Engineer: The target is an antitoxin SocA-like Panacea domain-containing protein from Archaeoglobales, and the stretch used here may be only one domain of it. The binder is a minibinder of 71 residues.
Target sequence: MTGEDKRLSKLAKFVNLLREAKIHKFNINSFESRVRLQKYVYIAKEIFGMKFDYPFNLYLRGPYSSALADDYYKLPEFQGDLSKVRYDKNKFEKFKEFVKGKTPAELEVIATAHFVWERNKHLTNLGVYSKDKLEELVVKKVIDLKGDLTVGFRKIDENYVRNILKEVQAMT
Starting binder, the first parent: MTKEDEKEFKEIMKDEDLAYEFELFKVYLKEKKGLDNLTEEEYQKLFLRAFKGDKKGYYAILRAIDDFFYE

Modelled complex:
């Protein structure tokens, strides 16, 4: 089994786990479904440490992996035996409990806040910023990127993002 | 569009996910490709043609929409 086949098999297994857990039923024909898969893989990989070979970069809609996009268009024709695909059950269970019941908008803010924080947290170690100052810069950056999103009929604001960032920091 | 095409398009639009994808397809065509003077029927014909075409071609269009809306 090639490295590309192994990567695709891991994704197919993860997509099946999401379906079995009733978190997400992936639908290639749905833009929302494709966006949600990007966020679930990001969170599983970068926050919960599940092993995926998908590098992420930050875009206006949050973290996005073109390698993941390449692979999820291969899923409809995937025929590999998922019973033989291994995964870290403890990490998946923690991931599952975290994302369960969250809306796409909440997941997008979580993924974006985590990405921006992780990219810049070293600046406190270097003495460039205090932790509080860096947190305010991250909050402002997330608001700049996501300020028009609505969670529970409310537009996100700095207090909402600050609380999300605290949650993200507690998990990492 | 033929009457057959109109019937087929209406059947496809019963899937709310595909209906939303069609709306994104129109935005993509207007804003990225500069095709902003088409009639609704012309947009429908283009989407139906893409959807009914080979999967490689259809997925390439969906991927272009992905990339456009993440910009």
């Amino acid at each position: 089994m090639t490295g590309e086949d192994k990567r695709l098999s891991k994704l197919a297994k993860f997509v099946n786990l999401l379906r079995e857990a009733k978190i997400h039923k992936f639908n290639i024909n749905s833009f929302e479904s494709r966006v949600r898969l990007q966020k679930y893989v990001y969170i599983a990989k970068e926050i919960f440490g599940m092993k995926f070979d998908y590098p992420f970069n930050l875009y206006l809609r949050g973290p996005y992996s073109s390698a993941l996009a390449d692979d999820y268009y291969k899923l409809p024709e995937f025929q590999g035996d998922l019973s033989k695909v291994r995964y870290d059950k403890n990490k998946f269970e923690k991931f599952k409990e975290f994302v369960k019941g969250k809306t796409p908008a909440e997941l997008e803010v979580i993924a974006t806040a985590h990405f921006v924080w992780e990219r810049n947290k070293h600046l406190t170690n270097l003495g460039v910023y205090s932790k509080d100052k860096l947190e305010e810069l991250v909050v402002k950056k997330v608001i700049d990127l996501k300020g028009d999103l609505t969670v529970g009929f409310r537009k996100i604001d700095e207090n909402y993002v600050r609380n999300i960032l605290k949650e993200v920091q507690a998990m990492t | 569009m033929t009457k057959e095409d109109e019937k087929e398009f209406k059947e496809i639009m019963k899937d709310e996910d595909l209906a939303y994808e069609f709306e994104l397809f129109k935005v993509y065509l207007k804003e990225k490709k500069g095709l902003d003077n088409l009639t609704e029927e012309e947009y429908q014909k283009l989407f139906l043609r893409a959807f009914k075409g080979d999967k490689k071609g259809y997925y390439a269009i969906l991927r272009a929409i992905d990339d456009f809306f993440y910009e």
What does the binding site look like?

Analyst: It is a mixed surface, greasy and aromatic in places and charged in others. Target helices supply Phe31, Arg34, Val35, Ala69, Asp70, Tyr72, Tyr73 and Pro76, while target loops add Asn27 to Ser30, Tyr59 to Arg61, and Tyr64. Everything here, structures and binding effects alike, is a computational prediction; no laboratory measurement was used.

Engineer: And how does the parent sit on it?

Analyst: Through two helices. On binder helix 2, Asp17 hydrogen-bonds to target Asn27, Leu24 packs against target Phe31, and Glu21 forms a salt bridge with target Arg34. On binder helix 4, Tyr59, Leu62, Arg63, Asp66, Asp67, Phe69 and Tyr70 make most of the remaining contacts.

Engineer: Trial 1 is Ala50Leu, on binder helix 3. Does it favour or disfavour binding?

Analyst: It is predicted to do neither, so the parent stays. Neither alanine nor leucine has a steady contact with the target at position 50. The added bulk probably changes little because it sits away from the interface.

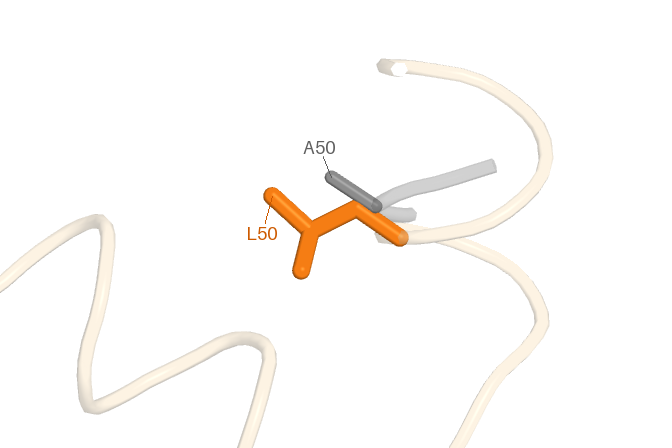
Ala50Leu in close-up, old side chain gray and new one orange; target residues would be blue, but none is close enough to be drawn. These views use one predicted model apiece and draw its polar contacts as dashes; the text goes by what most predictions agree on, which may be fewer bonds.

Engineer: Trial 2 pairs Leu24Met on helix 2 with Leu62Phe on helix 4. Is binding preserved, improved or reduced?

Analyst: Reduced, the predictions say, and the parent stays. Met24 still packs on target Phe31. Phe62 keeps its backbone hydrogen bond to target Tyr73 and touches more of the target than leucine did, adding Asn29 and Arg34. Binder Tyr70, however, loses its packing on target Val35. Perhaps the larger ring at 62 shifts its neighbours, but the pair can't be separated.

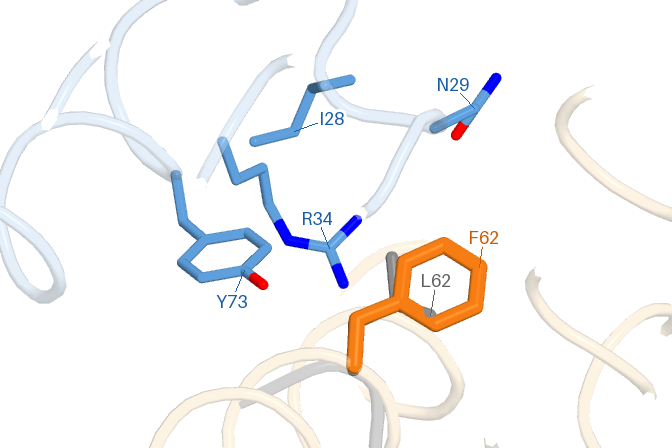
Leu62Phe in close-up, with target Ile28, Asn29, Arg34 and Tyr73.

Engineer: Trial 3 is Glu21Arg on helix 2. Could it boost the binder's avidity for the target?

Analyst: No, it is predicted to weaken binding, and by a large margin; the parent stays. Glu21 pairs with target Arg34 and also hydrogen-bonds to the backbone of target Phe31. With arginine there, the model finds no dependable way to place the binder. The likely reason is charge: an attraction to Arg34 becomes a repulsion.

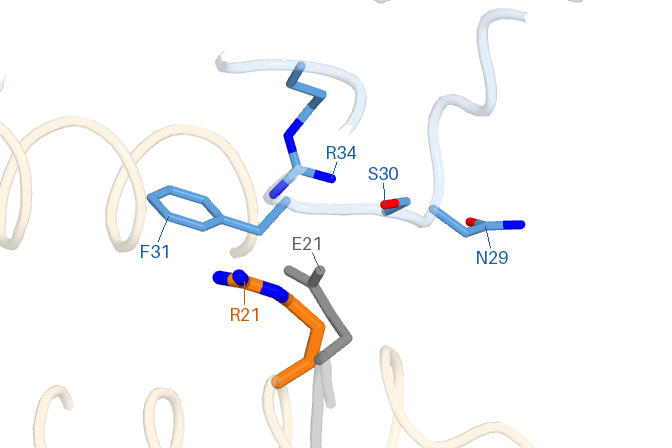
Glu21Arg in close-up, with target Asn29, Ser30, Phe31 and Arg34.

Engineer: Trial 4 combines Leu62Ile and Asp67Phe, both on helix 4. Should this be considered a gain-of-binding variant?

Analyst: No, it is predicted to lose binding, so the parent is unchanged. Ile62 still packs on target Tyr73, but the backbone hydrogen bond there is gone. Phe67 trades Asp67's hydrogen bond to target Tyr64 for packing on target Tyr59 and Tyr64. Glu21 also drops its bond to the Phe31 backbone. Lost polar contacts may outweigh the new packing, though neither substitution can be blamed alone.

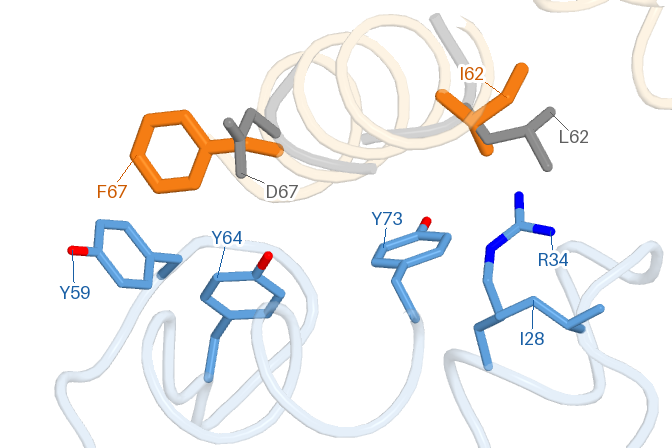
Leu62Ile and Asp67Phe in close-up, with target Ile28, Arg34, Tyr59, Tyr64 and Tyr73.

Engineer: Trial 5 is Glu71Asp, at the binder's last residue. Does it favour or disfavour binding?

Analyst: Neither, according to the predictions; the parent stays. Glu71 only grazes target Leu60, and Asp71 makes similarly faint contact with target Tyr59 and Leu60. The charge is the same and little was at stake, which probably explains the level result.

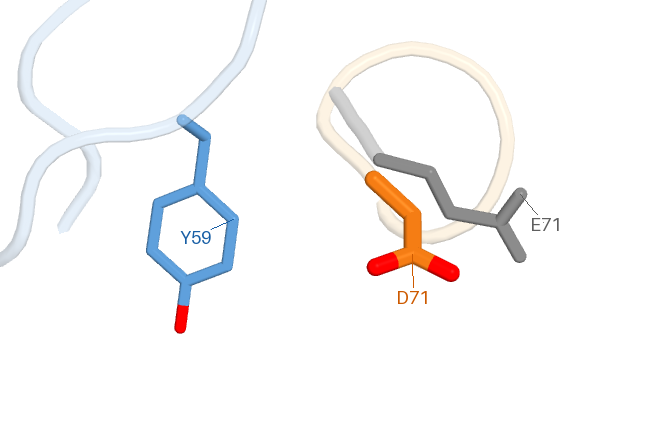
Glu71Asp in close-up, with target Tyr59.

Engineer: Trial 6 puts valine at two places: Asp66Val on helix 4 and Glu71Val at the end. Is binding preserved, improved or reduced?

Analyst: Reduced, with a large predicted loss, so the parent stays. Asp66 forms a salt bridge with target Arg34 and hydrogen-bonds to target Tyr72 and Tyr73. Valine can do neither, and no reliable pose emerges. Losing the acid at 66 is the likelier cause, since Glu71 had little contact to lose, but the two were changed together.

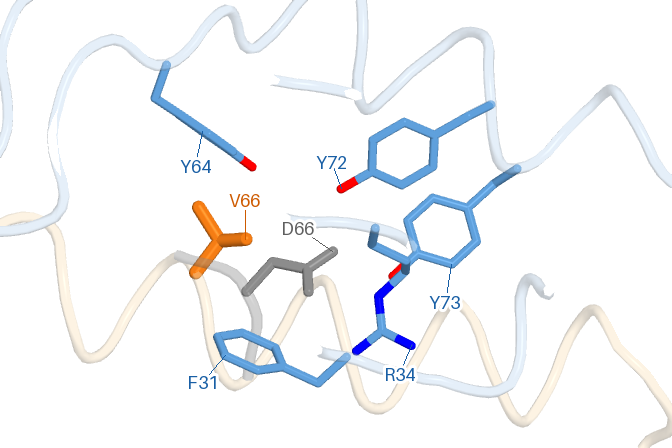
Asp66Val laid onto the earlier design's pose, with target Phe31, Arg34, Tyr64, Tyr72 and Tyr73.

Engineer: Trial 7 is Tyr20Leu on helix 2. Could it boost avidity?

Analyst: No, binding is predicted to stay level, and the parent is kept. Tyr20 lies at the rim, just brushing target Phe31, and Leu20 just brushes target Glu32 instead. With so little contact either way, the swap probably has little to disturb.

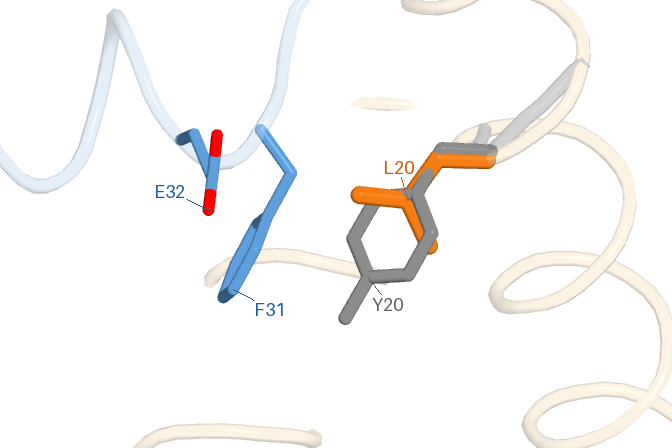
Tyr20Leu in close-up, with target Phe31 and Glu32.

Engineer: Trial 8 joins Glu21Gln on helix 2 to Phe69Pro on helix 4. Is it a gain-of-binding variant?

Analyst: No, the predictions have it losing binding, and the parent stands. Gln21 keeps a hydrogen bond to target Arg34, but without the charge there is no salt bridge. Pro69 gives up both the packing on target Phe31 and the backbone hydrogen bond to target Arg61. Binder Tyr70 loses several contacts too. Proline fits poorly within a helix, which may contribute, but the shares of the two substitutions are unknown.

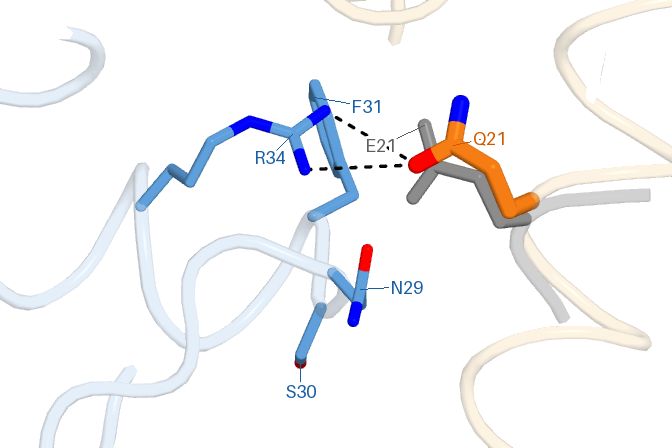
Glu21Gln in close-up, with target Asn29, Ser30, Phe31 and Arg34.

Engineer: Trial 9 is Arg63Glu on helix 4. Does it favour or disfavour binding?

Analyst: It is predicted to disfavour binding strongly; the parent stays. Arg63 forms a salt bridge with target Asp70, hydrogen-bonds to target Tyr64, and packs on target Ala69 and Tyr73. Glutamate leaves the model without a trustworthy pose. Two negative charges facing each other at 63 and Asp70 would plausibly do that.

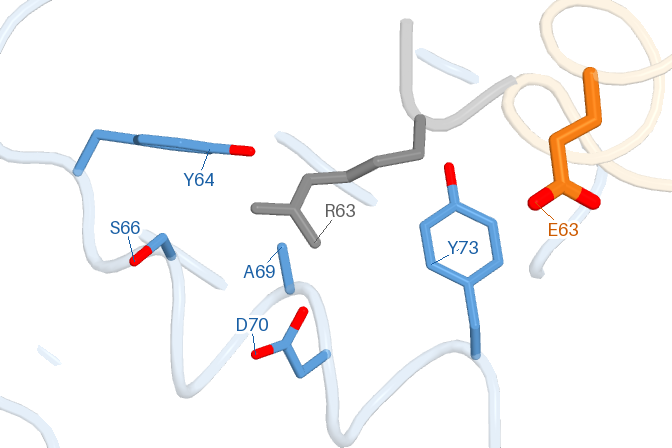
Arg63Glu laid onto the earlier design's pose, with target Tyr64, Ser66, Ala69, Asp70 and Tyr73.

Engineer: Trial 10 pairs Glu21Met on helix 2 with Asp67Glu on helix 4. Is binding preserved, improved or reduced?

Analyst: Reduced, by prediction, and the parent remains. Met21 packs on target Phe31 but gives up the salt bridge with Arg34. Glu67 packs on target Tyr64, where Asp67 had a hydrogen bond. Asp66 also loses its hydrogen bond to target Tyr72. Greasy contact may not repay the lost charge pairing, though the longer acid at 67 could share the blame.

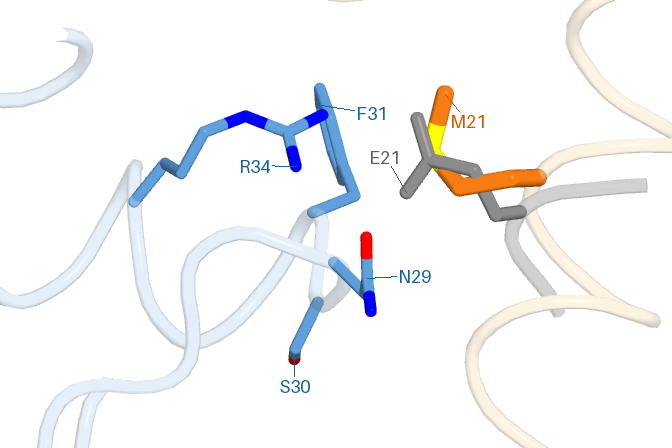
Glu21Met in close-up, with target Asn29, Ser30, Phe31 and Arg34.

Engineer: Trial 11 is Tyr59Ser with Asp66Ala, both on helix 4. Could this boost avidity?

Analyst: No, the predictions show much weaker binding, so the parent stays. Tyr59 packs on target Ile28, Tyr73 and Pro76, and Asp66 pairs with target Arg34. Both side chains are cut down to small ones, and the predicted complex loses any firm placement. Lost bulk and lost charge are both plausible causes that this trial can't tell apart.

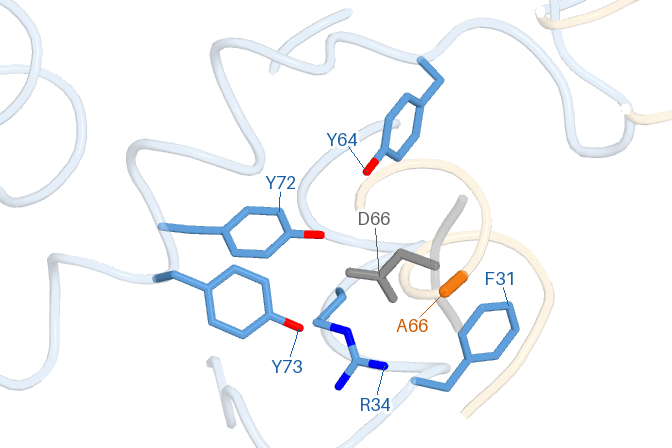
Asp66Ala in close-up, with target Phe31, Arg34, Tyr64, Tyr72 and Tyr73.

Engineer: Trial 12 sets methionine at two positions, Leu24Met and Arg63Met. Is it a gain-of-binding variant?

Analyst: No, it is predicted to lose binding heavily, and the parent is retained. No credible pose results, so new contacts can't be read. Met63 has no charge to offer target Asp70, which is the likelier problem. Leu24Met has appeared only in pairs, so its own effect stays open.

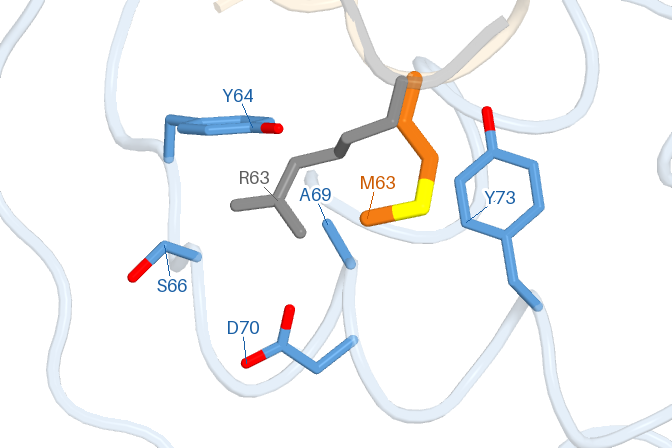
Arg63Met laid onto the earlier design's pose, with target Tyr64, Ser66, Ala69, Asp70 and Tyr73.

Engineer: Trial 13 combines Asp17Asn on helix 2 with Tyr59Leu on helix 4. Does it favour or disfavour binding?

Analyst: The predictions say it disfavours binding strongly; the parent stays. Asn17 hydrogen-bonds to target Ser30 rather than Asn27. Leu59 still packs on target Tyr73 but no longer reaches Ile28 or Pro76. Leucine's smaller size may explain that lost packing, yet the contact changes look modest for so large a drop.

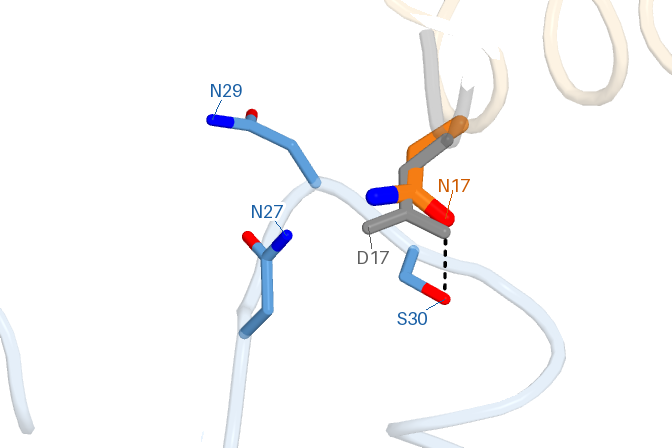
Asp17Asn in close-up, with target Asn27, Asn29 and Ser30.

Engineer: Trial 14 is Tyr70Met, near the end of helix 4. Is binding preserved, improved or reduced?

Analyst: Improved, by a large predicted margin, so Tyr70Met is carried forward in a new parent. Tyr70 packs on target Val35, Tyr59, Arg61 and Tyr64 and hydrogen-bonds to target Lys39. Met70 gives up that bond, keeps Val35 and Tyr64, and adds packing on target Phe31 and Arg34. Nearby, Tyr20 now packs on Phe31 and Asp17 gains a bond to Ser30. A slimmer, non-aromatic side chain may simply suit this greasy patch better.

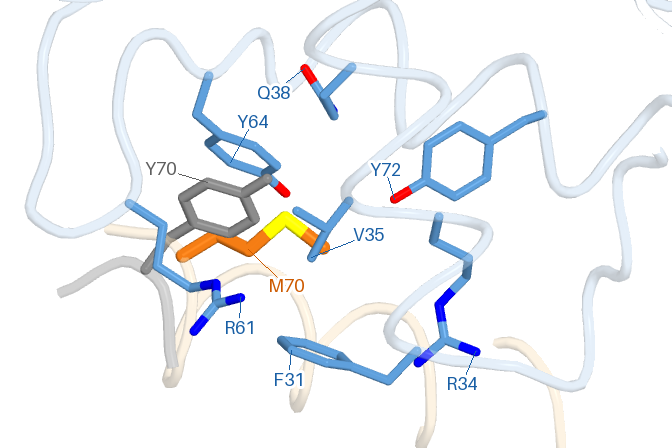
Tyr70Met in close-up, with target Phe31, Arg34, Val35, Gln38, Arg61, Tyr64 and Tyr72.

Engineer: Trial 15 adds Asp36Pro, in a binder loop, and Glu71Arg at the end. Could they boost avidity?

Analyst: Yes, together they are predicted to boost binding, a plain gain, and both join the parent. Position 36 has no steady target contact before or after. In the Met70 parent, Glu71 already packs on target Tyr59 and Tyr64; Arg71 keeps that packing and adds a hydrogen bond to target Ser66. That bond may help, but proline's share can't be judged from contacts.

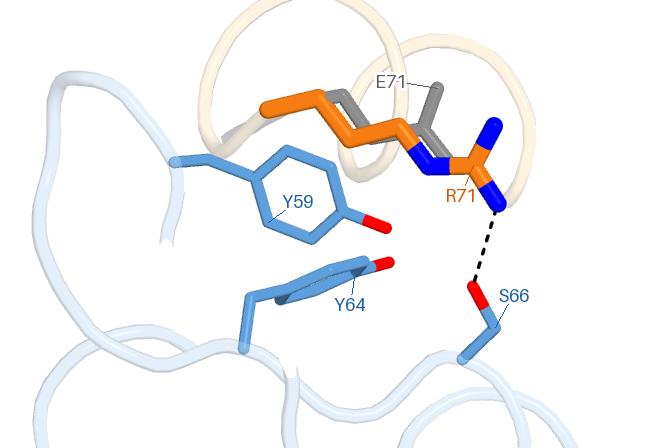
Glu71Arg in close-up, with target Tyr59, Tyr64 and Ser66.

Engineer: Trial 16 is Asp66Trp on helix 4. Is it a gain-of-binding variant?

Analyst: No, it is predicted to lose binding, and by a lot; the parent keeps Asp66. In this parent the aspartate still pairs with target Arg34 and hydrogen-bonds to target Tyr72 and Tyr73. Tryptophan is bulky and uncharged, so it probably loses the pairing and crowds the site as well. No convincing pose is found.

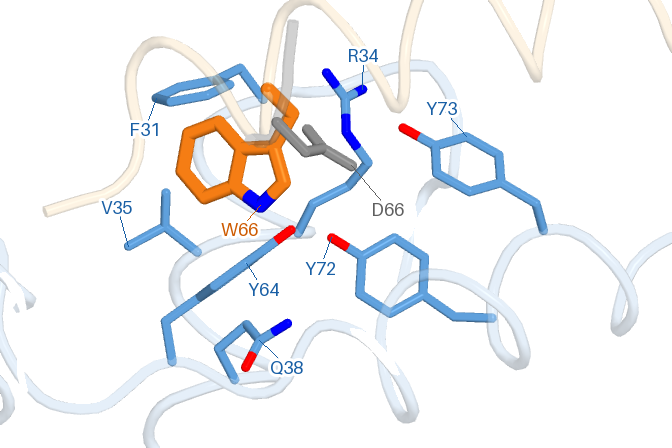
Asp66Trp laid onto the earlier design's pose, with target Phe31, Arg34, Val35, Gln38, Tyr64, Tyr72 and Tyr73.

Engineer: Trial 17 joins Leu62Gln and Asp66Glu on helix 4. Does it favour or disfavour binding?

Analyst: It disfavours binding strongly, by prediction, and the parent is unchanged. Glu66 keeps the salt bridge with target Arg34 but swaps the hydrogen bond to Tyr73 for one to Tyr64. Gln62 still packs on Arg34 and Tyr73 and bonds to the backbone of target Ile28. Asp67 and Phe69 each lose a hydrogen bond. The longer acid may upset a tight fit, but the contacts don't fully explain so large a loss.

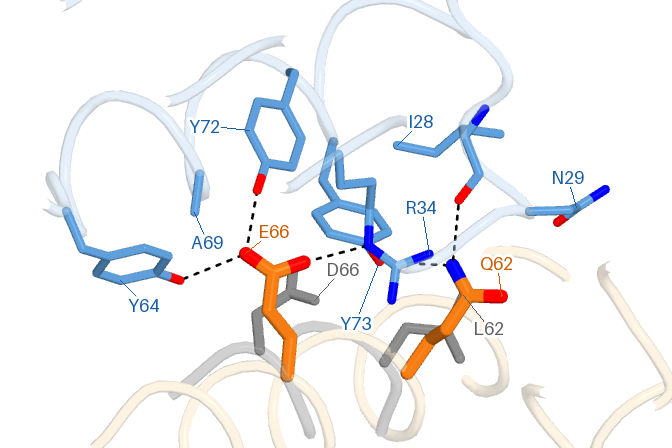
Asp66Glu and Leu62Gln in close-up, with target Ile28, Asn29, Arg34, Tyr64, Ala69, Tyr72 and Tyr73.

Engineer: Which design comes out best overall?

Analyst: The parent from trial 15, carrying Tyr70Met, Asp36Pro and Glu71Arg. It is predicted to bind far better than the starting design, though whether it binds in reality is unknown.
Final design: MTKEDEKEFKEIMKDEDLAYEFELFKVYLKEKKGLPNLTEEEYQKLFLRAFKGDKKGYYAILRAIDDFFMR

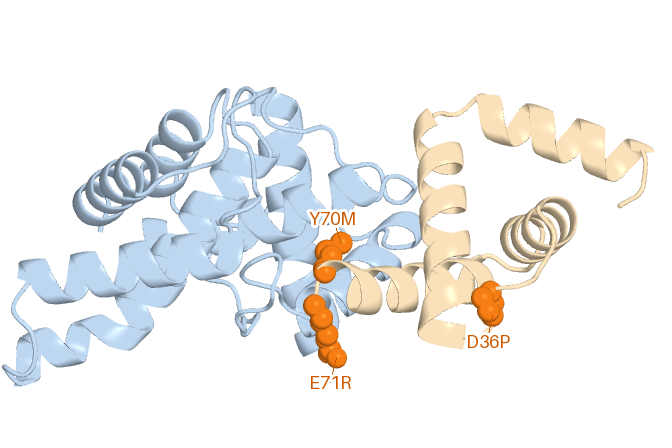
The whole final complex, target pale blue and binder pale orange, with the side chains that differ from the start as orange spheres.

Engineer: So what does this target want from a binder?

Analyst: The predictions favor charges opposite to the target's. Position 21 wants an acid facing target Arg34: arginine alone is heavily penalised, and glutamine and methionine both sit in losing pairs. Position 66 also faces Arg34 and seems to want aspartate specifically. Tryptophan alone fails there, as do pairs containing valine, alanine or even glutamate. Position 63 wants arginine for target Asp70; glutamate alone fails, and so does a pair with methionine.

Engineer: And the greasy positions?

Analyst: At 70, methionine is clearly preferred to tyrosine, against target Phe31, Arg34, Val35 and Tyr64. Keeping tyrosine at 59, leucine at 62 and phenylalanine at 69 is the safer course, since every change tried there sits in a losing pair, though none was tested alone. The same caution covers aspartate at 17 and 67 and leucine at 24. Arginine at 71 looks useful near Ser66, but it arrived with Asp36Pro.

Engineer: What should be avoided?

Analyst: Above all, reversed charges at 21 and 63, and any replacement of Asp66. New packing looks like a poor substitute for a lost salt bridge in these predictions. Positions 50 and 20 tolerated leucine in the starting design, but Tyr20 packs on target Phe31 in the final one, so that freedom may no longer hold.